# Editing a minibinder against LolD

The target is the lipoprotein-releasing system ATP-binding protein LolD.

Target sequence: MTDLIAPTVLRARDVSVHYEEGGNSIQVLSGVNLEVCRGEMVAIIGASGSGKSTLLHALGLLDKPNTGSIEVNGTQTESLNESERSQLRNKVLGFVYQFHHLLPEFDALDNVAMPLIVRRMKRAEAREQAQQVLEQVGLSQRVHHYPGQLSGGERQRVALARALVTRPACVLADEPTGNLDRYTAEGMFELLSRVNEEFGTAFVIVTHDQALASLAHRQLVMDKGYLTQEIRAERRS

Starting binder sequence: MDFELKYVLVTLLDVMDSGNEELEDIMINKFKKLVKKKDPKEVLEVFKKLRKEDDGKSEFFKRLRELEKEYIKKIQ

Co-folded model of the target and the binder:
């Protein structure tokens, strides 16, 4: 059955975030609106301190906004407790961070399997699925390597596989190539684009890297807590 | 809140429901190391959020309560 309308996987309505510091209120996000559809790759561009990571963390249910609402895969999130947020994150979202956060105690296989183990899948089954995803990110020969045995680029590919293993509706990526040299980052750009197309997974990527942003179906600009629509990326498929 | 603290908090909450002692131990030890490096005001906020989820019964939360007691003594 073909869906003629791409359903929304993430929606932010009038989202604002502020922090209290030294008796002052510091506004970080100001009335942000965003809608991300299934299969869509969206880049959010902005300077350091513009609020782009704060928005990504709110969309990822890592923080609650002060006002506004966030809907994830059709579920309103404002009234969810932490256990419900954890379950929704595990079911619907994948995360890739600038610093991979792989567990040094686990090899690549078990690092990728971890989100499935968290949902109480038996370890043998979780490992089987993790191996399949590691093969899709080009690491079939590295599944038993520990993080210290992997290059920086290989560690980021493991982190991407971990984000994908639950088959999420959306992957949220915070500067996913920011700690990589140019050559390695370009390989990661290709991988991200291929995964978006082959898995049909939506991506929200916050970055200051214009080459990475140029892969997205849409580019948005975050400036001093305001998210504005830029011209659409010329690349159309 | 510092992103490392936020990540560890969220991960601690994720593993508390898993029933996996190995993951619980790894994440508690990671948190132990992290609190030594981070702003006490933010660390105390993390402990406060963890207490909201504490059912009073689990060994996981018993370890976190003990860690909080040790931490509070250290920063006084």
């Amino acid at each position: 059955m073909t869906d003629l309308i791409a359903p929304t996987v993430l929606r932010a309505r009038d989202v604002s975030v502020h922090y209290e510091e030294g008796g002052n209120s510091i506004q970080v996000l100001s009335g942000v609106n965003l809608e991300v559809c299934r299969g869509e790759m969206v880049a959010i561009i902005g300077a350091s301190g513009s609020g782009k990571s704060t928005l990504l963390h709110a969309l990822g249910l890592l923080d609650k906004p002060n006002t506004g609402s966030i809907e994830v895969n059709g579920t309103q999130t404002e009234s969810l407790n932490e256990s419900e947020r954890s379950q929704l994150r595990n079911k619907v979202l994948g995360f890739v961070y600038q610093f991979h956060h792989l567990l040094p105690e686990f090899d690549a296989l078990d690092n990728v399997a971890m989100p499935l183990i968290v949902r109480r899948m038996k370890r043998a089954e979780a490992r089987e699925q993790a191996q399949q995803v590691l093969e899709q990110v080009g690491l079939s020969q590295r599944v038993h390597h520990y993080p210290g045995q992997l290059s920086g680029g290989e560690r980021q590919r493991v982190a991407l596989a971990r984000a994908l293993v639950t088959r999420p509706a959306c992957v949220l990526a915070d500067e996913p190539t920011g700690n990589l040299d140019r050559y390695t980052a370009e390989g990661m750009f290709e991988l991200l684009s291929r995964v978006n197309e082959e898995f049909g997974t939506a991506f929200v990527i916050v970055t200051h890297d214009q080459a990475l942003a140029s892969l997205a179906h849409r580019q948005l600009v975050m400036d001093k807590g305001y998210l504005t629509q830029e011209i659409r990326a010329e690349r159309r498929s | 809140m510092d992103f490392e603290l936020k990540y560890v908090l969220v991960t601690l909450l994720d593993v508390m429901d898993s029933g996996n002692e190995e993951l619980e131990d790894i994440m508690i030890n990671k948190f132990k190391k992290l609190v030594k490096k981070k702003d006490p005001k933010e660390v105390l906020e993390v402990f406060k959020k963890l207490r909201k989820e504490d059912d009073g019964k689990s060994e996981f939360f018993k370890r976190l309560r003990e860690l909080e007691k040790e931490y509070i003594k250290k920063i006084q």

All structures and outcomes described here were computed, not measured, with each design judged at its predicted binding interface.

## The binder's first two helices

The first trial made Lys6Leu and Ile26Gln in the binder. Lys6, in helix 1, lay against LolD's Leu62 and formed a salt bridge with Asp63, while Ile26, in helix 2, rested on LolD's Leu103, Glu105 and Phe106. The variant was predicted to bind far worse than the start and could not be docked reliably. Removing a charge pair or putting an amide on a largely nonpolar patch could each have been responsible.

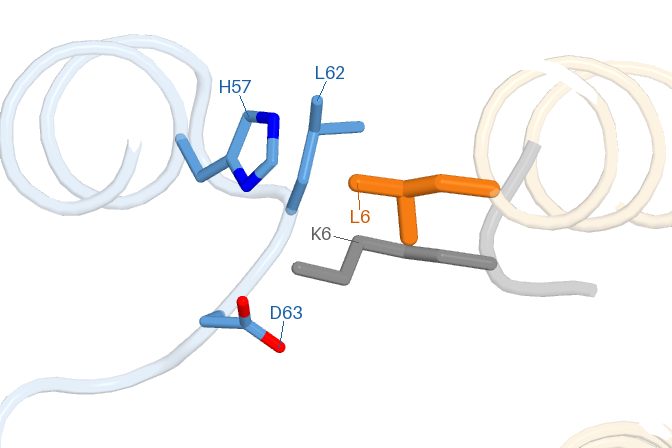
Lys6Leu beside LolD's His57, Leu62 and Asp63, with the old side chain gray, the new one orange and target residues blue. These views use one predicted model apiece and draw its polar contacts as dashes; the text counts only contacts that most of the models share.

Next came Lys6Met, Tyr7Glu and Glu53Val. Besides the Asp63 partner, these replaced Tyr7, which lay against the target's Tyr97 and His101, and helix 3's Glu53, which touched its Glu82. The design underperformed badly in silico. Its placement was uncertain, though losing both a salt bridge and an aromatic ring is a plausible cause.

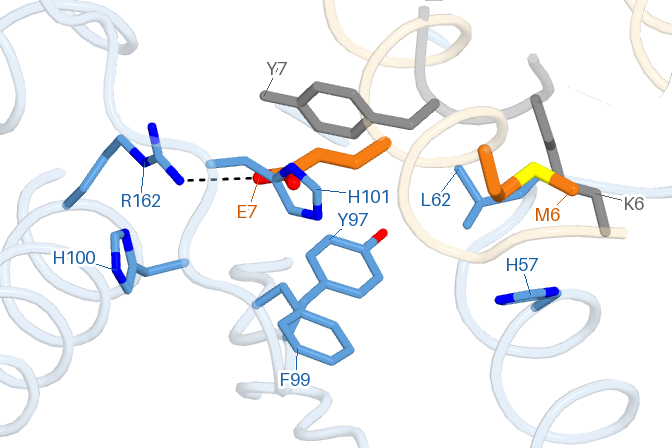
Lys6Met and Tyr7Glu with target residues including His57, Leu62, Tyr97 and His101.

Tyr7Ser was then paired with Asp14Gln. The binder's Asp14 had hydrogen-bonded to LolD's Ser86 and formed a salt bridge with Arg89. A large reduction in affinity was expected. Again no dependable complex emerged, perhaps because serine cannot fill a ring's space and glutamine lacks the charge to pair with arginine.

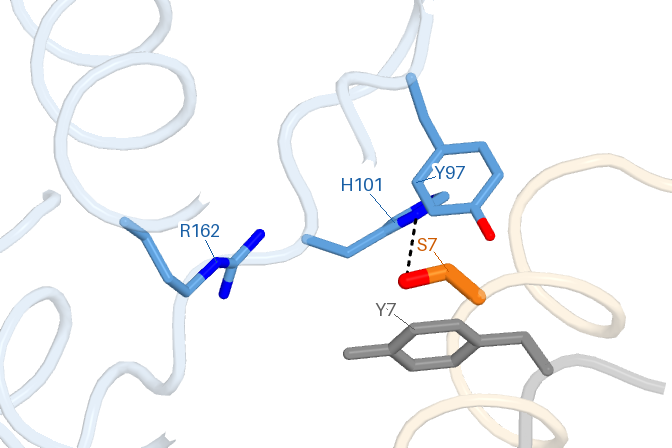
Tyr7Ser near the target's Tyr97, His101 and Arg162.

Phe3Leu and Asn20Asp changed a helix 1 ring that contacted LolD's His57 and Tyr97, and a loop residue beside its Ile117. This variant was predicted to bind better and became the best design so far. Leu3 only grazed His57, but Asp20 kept the Ile117 contact and added a salt bridge to the target's Arg123, a likely but unisolated source of the gain. The binder's Tyr7 also gained a hydrogen bond to the His101 backbone.

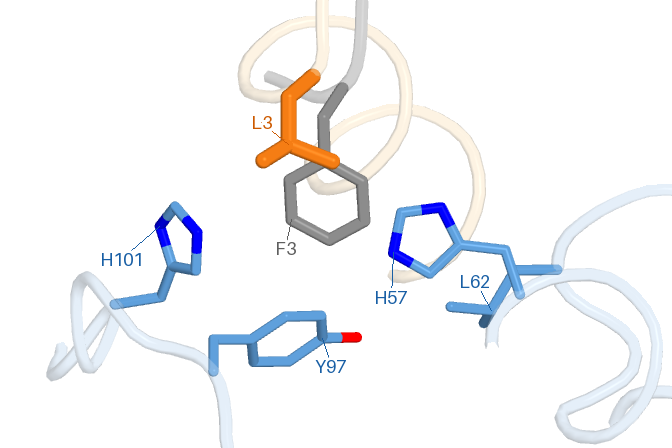
Phe3Leu among the target's His57, Leu62, Tyr97 and His101.

On that design, Asp14Ser and Ile26His revisited the residues facing LolD's Arg89 and its patch around Leu103. The pair was predicted to bind much worse. Ser14 still hydrogen-bonded to Ser86 but lost the salt bridge, and His26 hydrogen-bonded to Glu105 but left Phe106. Hydrogen bonds apparently did not make up for the lost charge pairing and nonpolar contact.

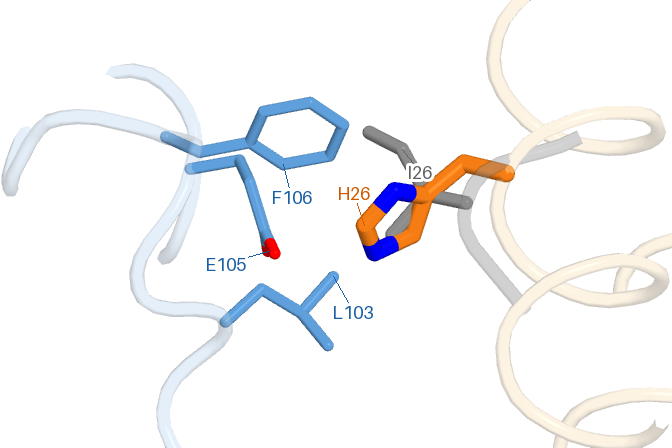
Ile26His with the target's Leu103, Glu105 and Phe106.

## Helix 1 and the loop that follows it

Another trial combined Lys6Glu, Tyr7Phe and Asp17Tyr. Lys6 was paired with LolD's Asp63, Tyr7 bonded to its His101 backbone, and the loop residue Asp17 made a backbone hydrogen bond with its Arg120. The combination underperformed in silico. Glu6 bonded to His57 but sat near the like charge of Asp63, and Phe7 kept the ring contacts without the hydrogen bond. Tyr17 gave up Arg120 to lie on the target's Glu82, Ser83 and Ser86. Repulsion and lost bonds may both have contributed.

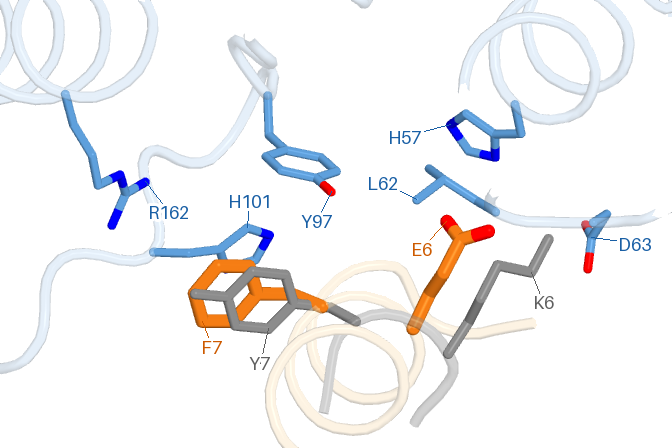
Lys6Glu and Tyr7Phe near the target's His57, Asp63, Tyr97 and His101.

Leu3Lys and Leu13Tyr replaced binder leucines that brushed LolD's His57 and leaned on its Glu82, respectively. They were expected to enhance affinity and were carried forward. Lys3 made fuller contact with His57, Tyr13 stayed on Glu82, and the binder's Asp17 gained a hydrogen bond to the target's Ser83. Longer side chains with polar ends may suit these polar surroundings.

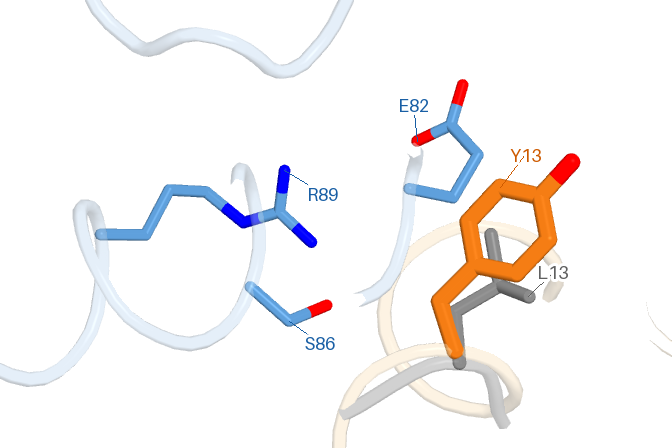
Leu13Tyr beside the target's Glu82, Ser86 and Arg89.

Lys3Met altered the His57 contact again, accompanied by Lys36Glu at a helix 2 position with no lasting target contact. Predicted binding was about the same, so neither was kept. Met3 reached LolD's His57 and Tyr97, while Glu36 stayed clear, suggesting that position 3 does not require a charge.

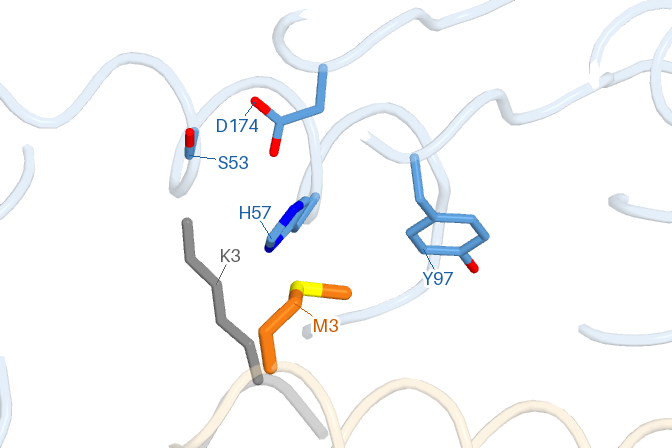
Lys3Met with the target's Ser53, His57, Tyr97 and Asp174.

## Contacts around Asp63, Arg89 and Phe106 of LolD

Lys6Arg, Glu22Trp and Leu23Tyr were tried together. Lys6 bonded to the target's His57 and Asp63. In helix 2, Glu22 touched LolD's Phe106 and paired with Arg123, and Leu23 sat on Phe106, Met114 and Ile117. The result was predicted to bind worse than the best design so far. Arg6 preserved lysine's bonds, but Trp22 lost the salt bridge and Tyr23 shifted onto Leu103, Met114 and Val118. The rings may have been too bulky here.

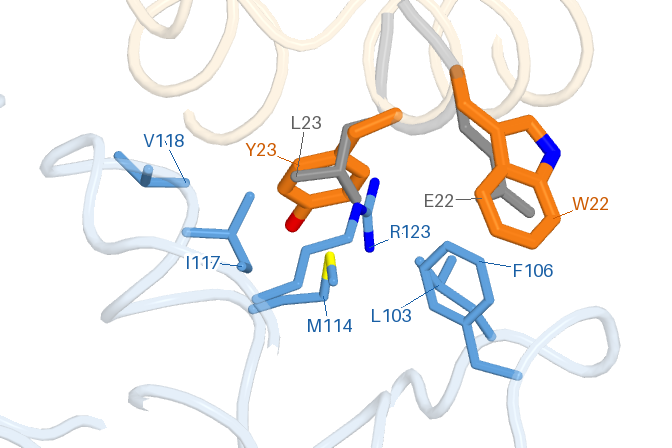
Leu23Tyr and Glu22Trp near the target's Leu103, Phe106, Met114 and Arg123.

Asp14Ile and Ile26Leu swapped the binder's partner for Ser86 and Arg89, and reshaped its contact with Leu103, Glu105 and Phe106. Affinity was expected to fall sharply. No trustworthy binding arrangement was found. Like glutamine and serine, isoleucine removed the charge at position 14, a common thread, although each came with another edit.

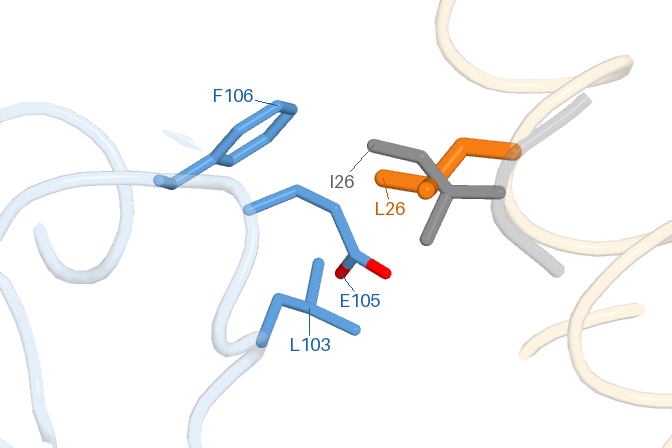
Ile26Leu beside the target's Leu103, Glu105 and Phe106.

Tyr7His, Tyr13Trp and Glu22Asp were conservative edits to residues facing LolD's Tyr97 and His101, its Glu82, and its Phe106 and Arg123, respectively. Together they underperformed in silico. His7 kept the ring contacts but lost the backbone hydrogen bond, Trp13 stayed on Glu82, and Asp22 scarcely reached Arg123. Similar chemistry evidently did not guarantee the same reach.

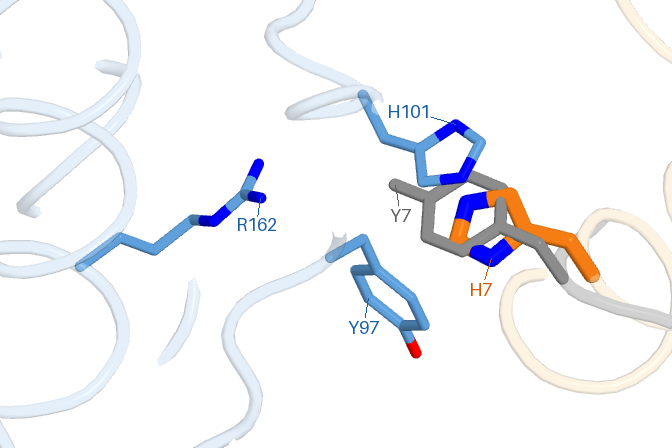
Tyr7His with the target's Tyr97, His101 and Arg162.

Tyr7Ala and Asp17Leu removed the ring beside LolD's Tyr97 and His101 and the carboxylate bonded to its Ser83. This design was predicted to bind worse. Ala7 made no persistent contact, and Leu17 kept only the backbone bond to Arg120. The vacated ring site and the lost Ser83 bond are both reasonable explanations.

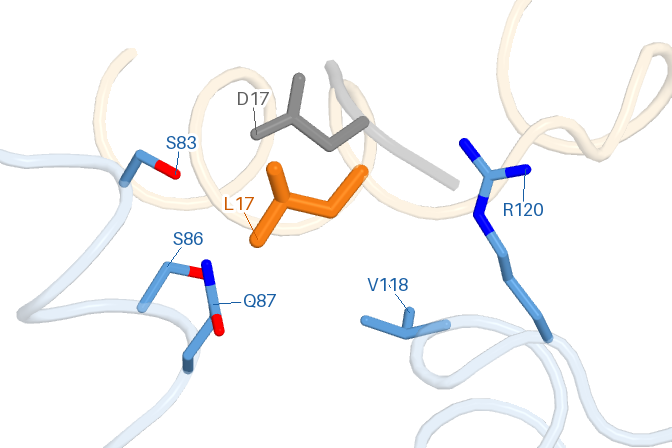
Asp17Leu near the target's Ser83, Ser86 and Arg120.

## The surfaces around His101 and Glu82 of LolD

The next trial made Thr11Met, Ile26Ala and Lys30Leu. Thr11 just brushed the target's Met114, Ile26 covered Leu103, Glu105 and Phe106, and Lys30 had no regular partner. The variant outperformed the best design so far in silico and replaced it. Met11 reached LolD's His101, Leu30 met His101 and Leu103, and Ala26 kept all of isoleucine's neighbors. The binder's Tyr7 traded its His101 backbone bond for one to His57. Broader nonpolar contact around His101 probably helped, though the edits cannot be separated.

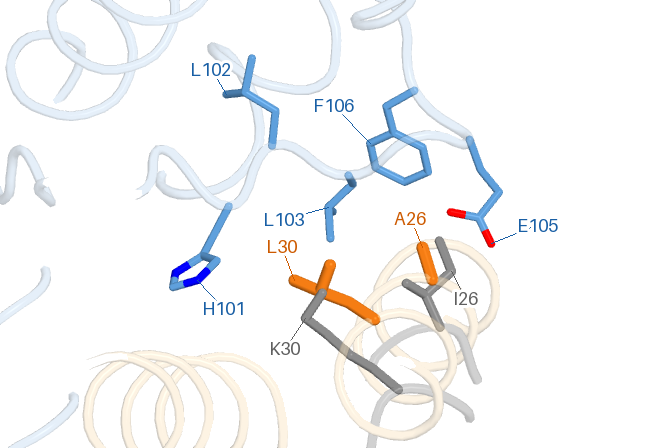
Ile26Ala and Lys30Leu with the target's His101, Leu103, Glu105 and Phe106.

Building on that, Glu22Asp, Ala26Thr and Glu53Asp changed the binder's contacts with LolD's Arg123, the Leu103 patch and Glu82. They were expected to reduce affinity greatly. Both aspartates fell nearly out of reach of their partners, and Thr26 kept only Glu105. The binder's Tyr7 also lost His57, so the disturbance seems to have spread to helix 1.

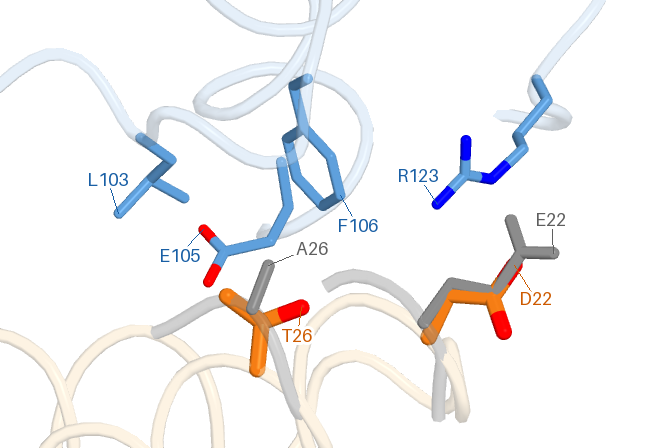
Ala26Thr and Glu22Asp near the target's Leu103, Glu105, Phe106 and Arg123.

Val10Leu and Tyr13Asn altered helix 1 where it met LolD's Leu62 and Arg89, and its Glu82. The pair underperformed in silico. Leu10 extended to the target's Phe95, but Asn13 only skimmed Glu82, Ser86 and Arg89, and the binder's Tyr7 moved from His57 to Arg162. A shifted helix or the missing ring may have outweighed the added contact.

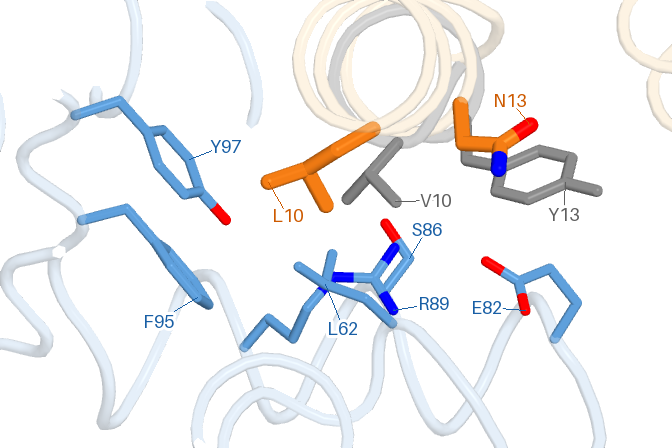
Val10Leu and Tyr13Asn among target residues including Leu62, Glu82, Arg89 and Phe95.

Asp17Glu and Glu22Gln changed the residues holding the backbone bond to LolD's Arg120 and the salt bridge to its Arg123. Predicted affinity was essentially unchanged, and the edits were not kept. Glu17 retained its backbone bond and reached the target's Ser83, while Gln22 only lightly contacted Phe106 and Arg123. Either gain and loss canceled, or that salt bridge mattered little.

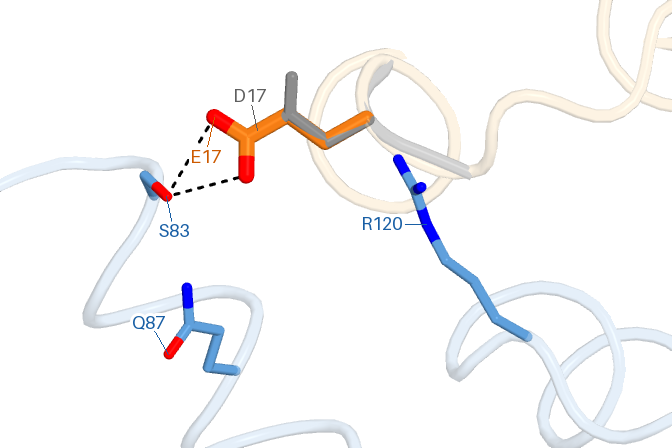
Asp17Glu beside the target's Ser83, Gln87 and Arg120.

## The whole interface

The best design overall carried Phe3Lys, Thr11Met, Leu13Tyr, Asn20Asp, Ile26Ala and Lys30Leu. It was predicted to bind far better than the start, with a confidently modelled interface.

Its sequence: MDKELKYVLVMLYDVMDSGDEELEDAMINLFKKLVKKKDPKEVLEVFKKLRKEDDGKSEFFKRLRELEKEYIKKIQ

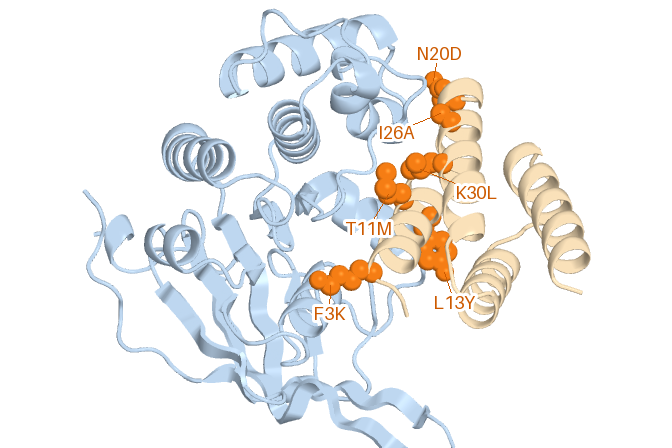
The final complex, with LolD pale blue, the binder pale orange and side chains that differ from the start as orange spheres.

Because edits always came in groups, preferences at single positions remain inferences. In helix 1, the predictions favor a positive residue at binder position 6 for LolD's Asp63, tyrosine at 7 among its His57, Tyr97 and His101, and aspartate at 14 for its Ser86 and Arg89. Valine at 10 and tyrosine at 13 complete that face. Position 3 appears more tolerant, although in the final model its lysine bonded to the target's Ser53 and Asp174.

Beyond that, the predictions favor an acidic residue at binder position 17 and aspartate at 20, the latter pairing with LolD's Arg123. They also favor nonpolar side chains on the target's surface from His101 to Ile117: methionine at 11, leucine at 23 and 30, and alanine at 26 in that company.

The changes to avoid, judging by the designs predicted to bind worse, are removing the charge at binder position 6 or 14, replacing Tyr7, shortening Glu22, placing large rings at 22 and 23 together, and putting a polar side chain at 26.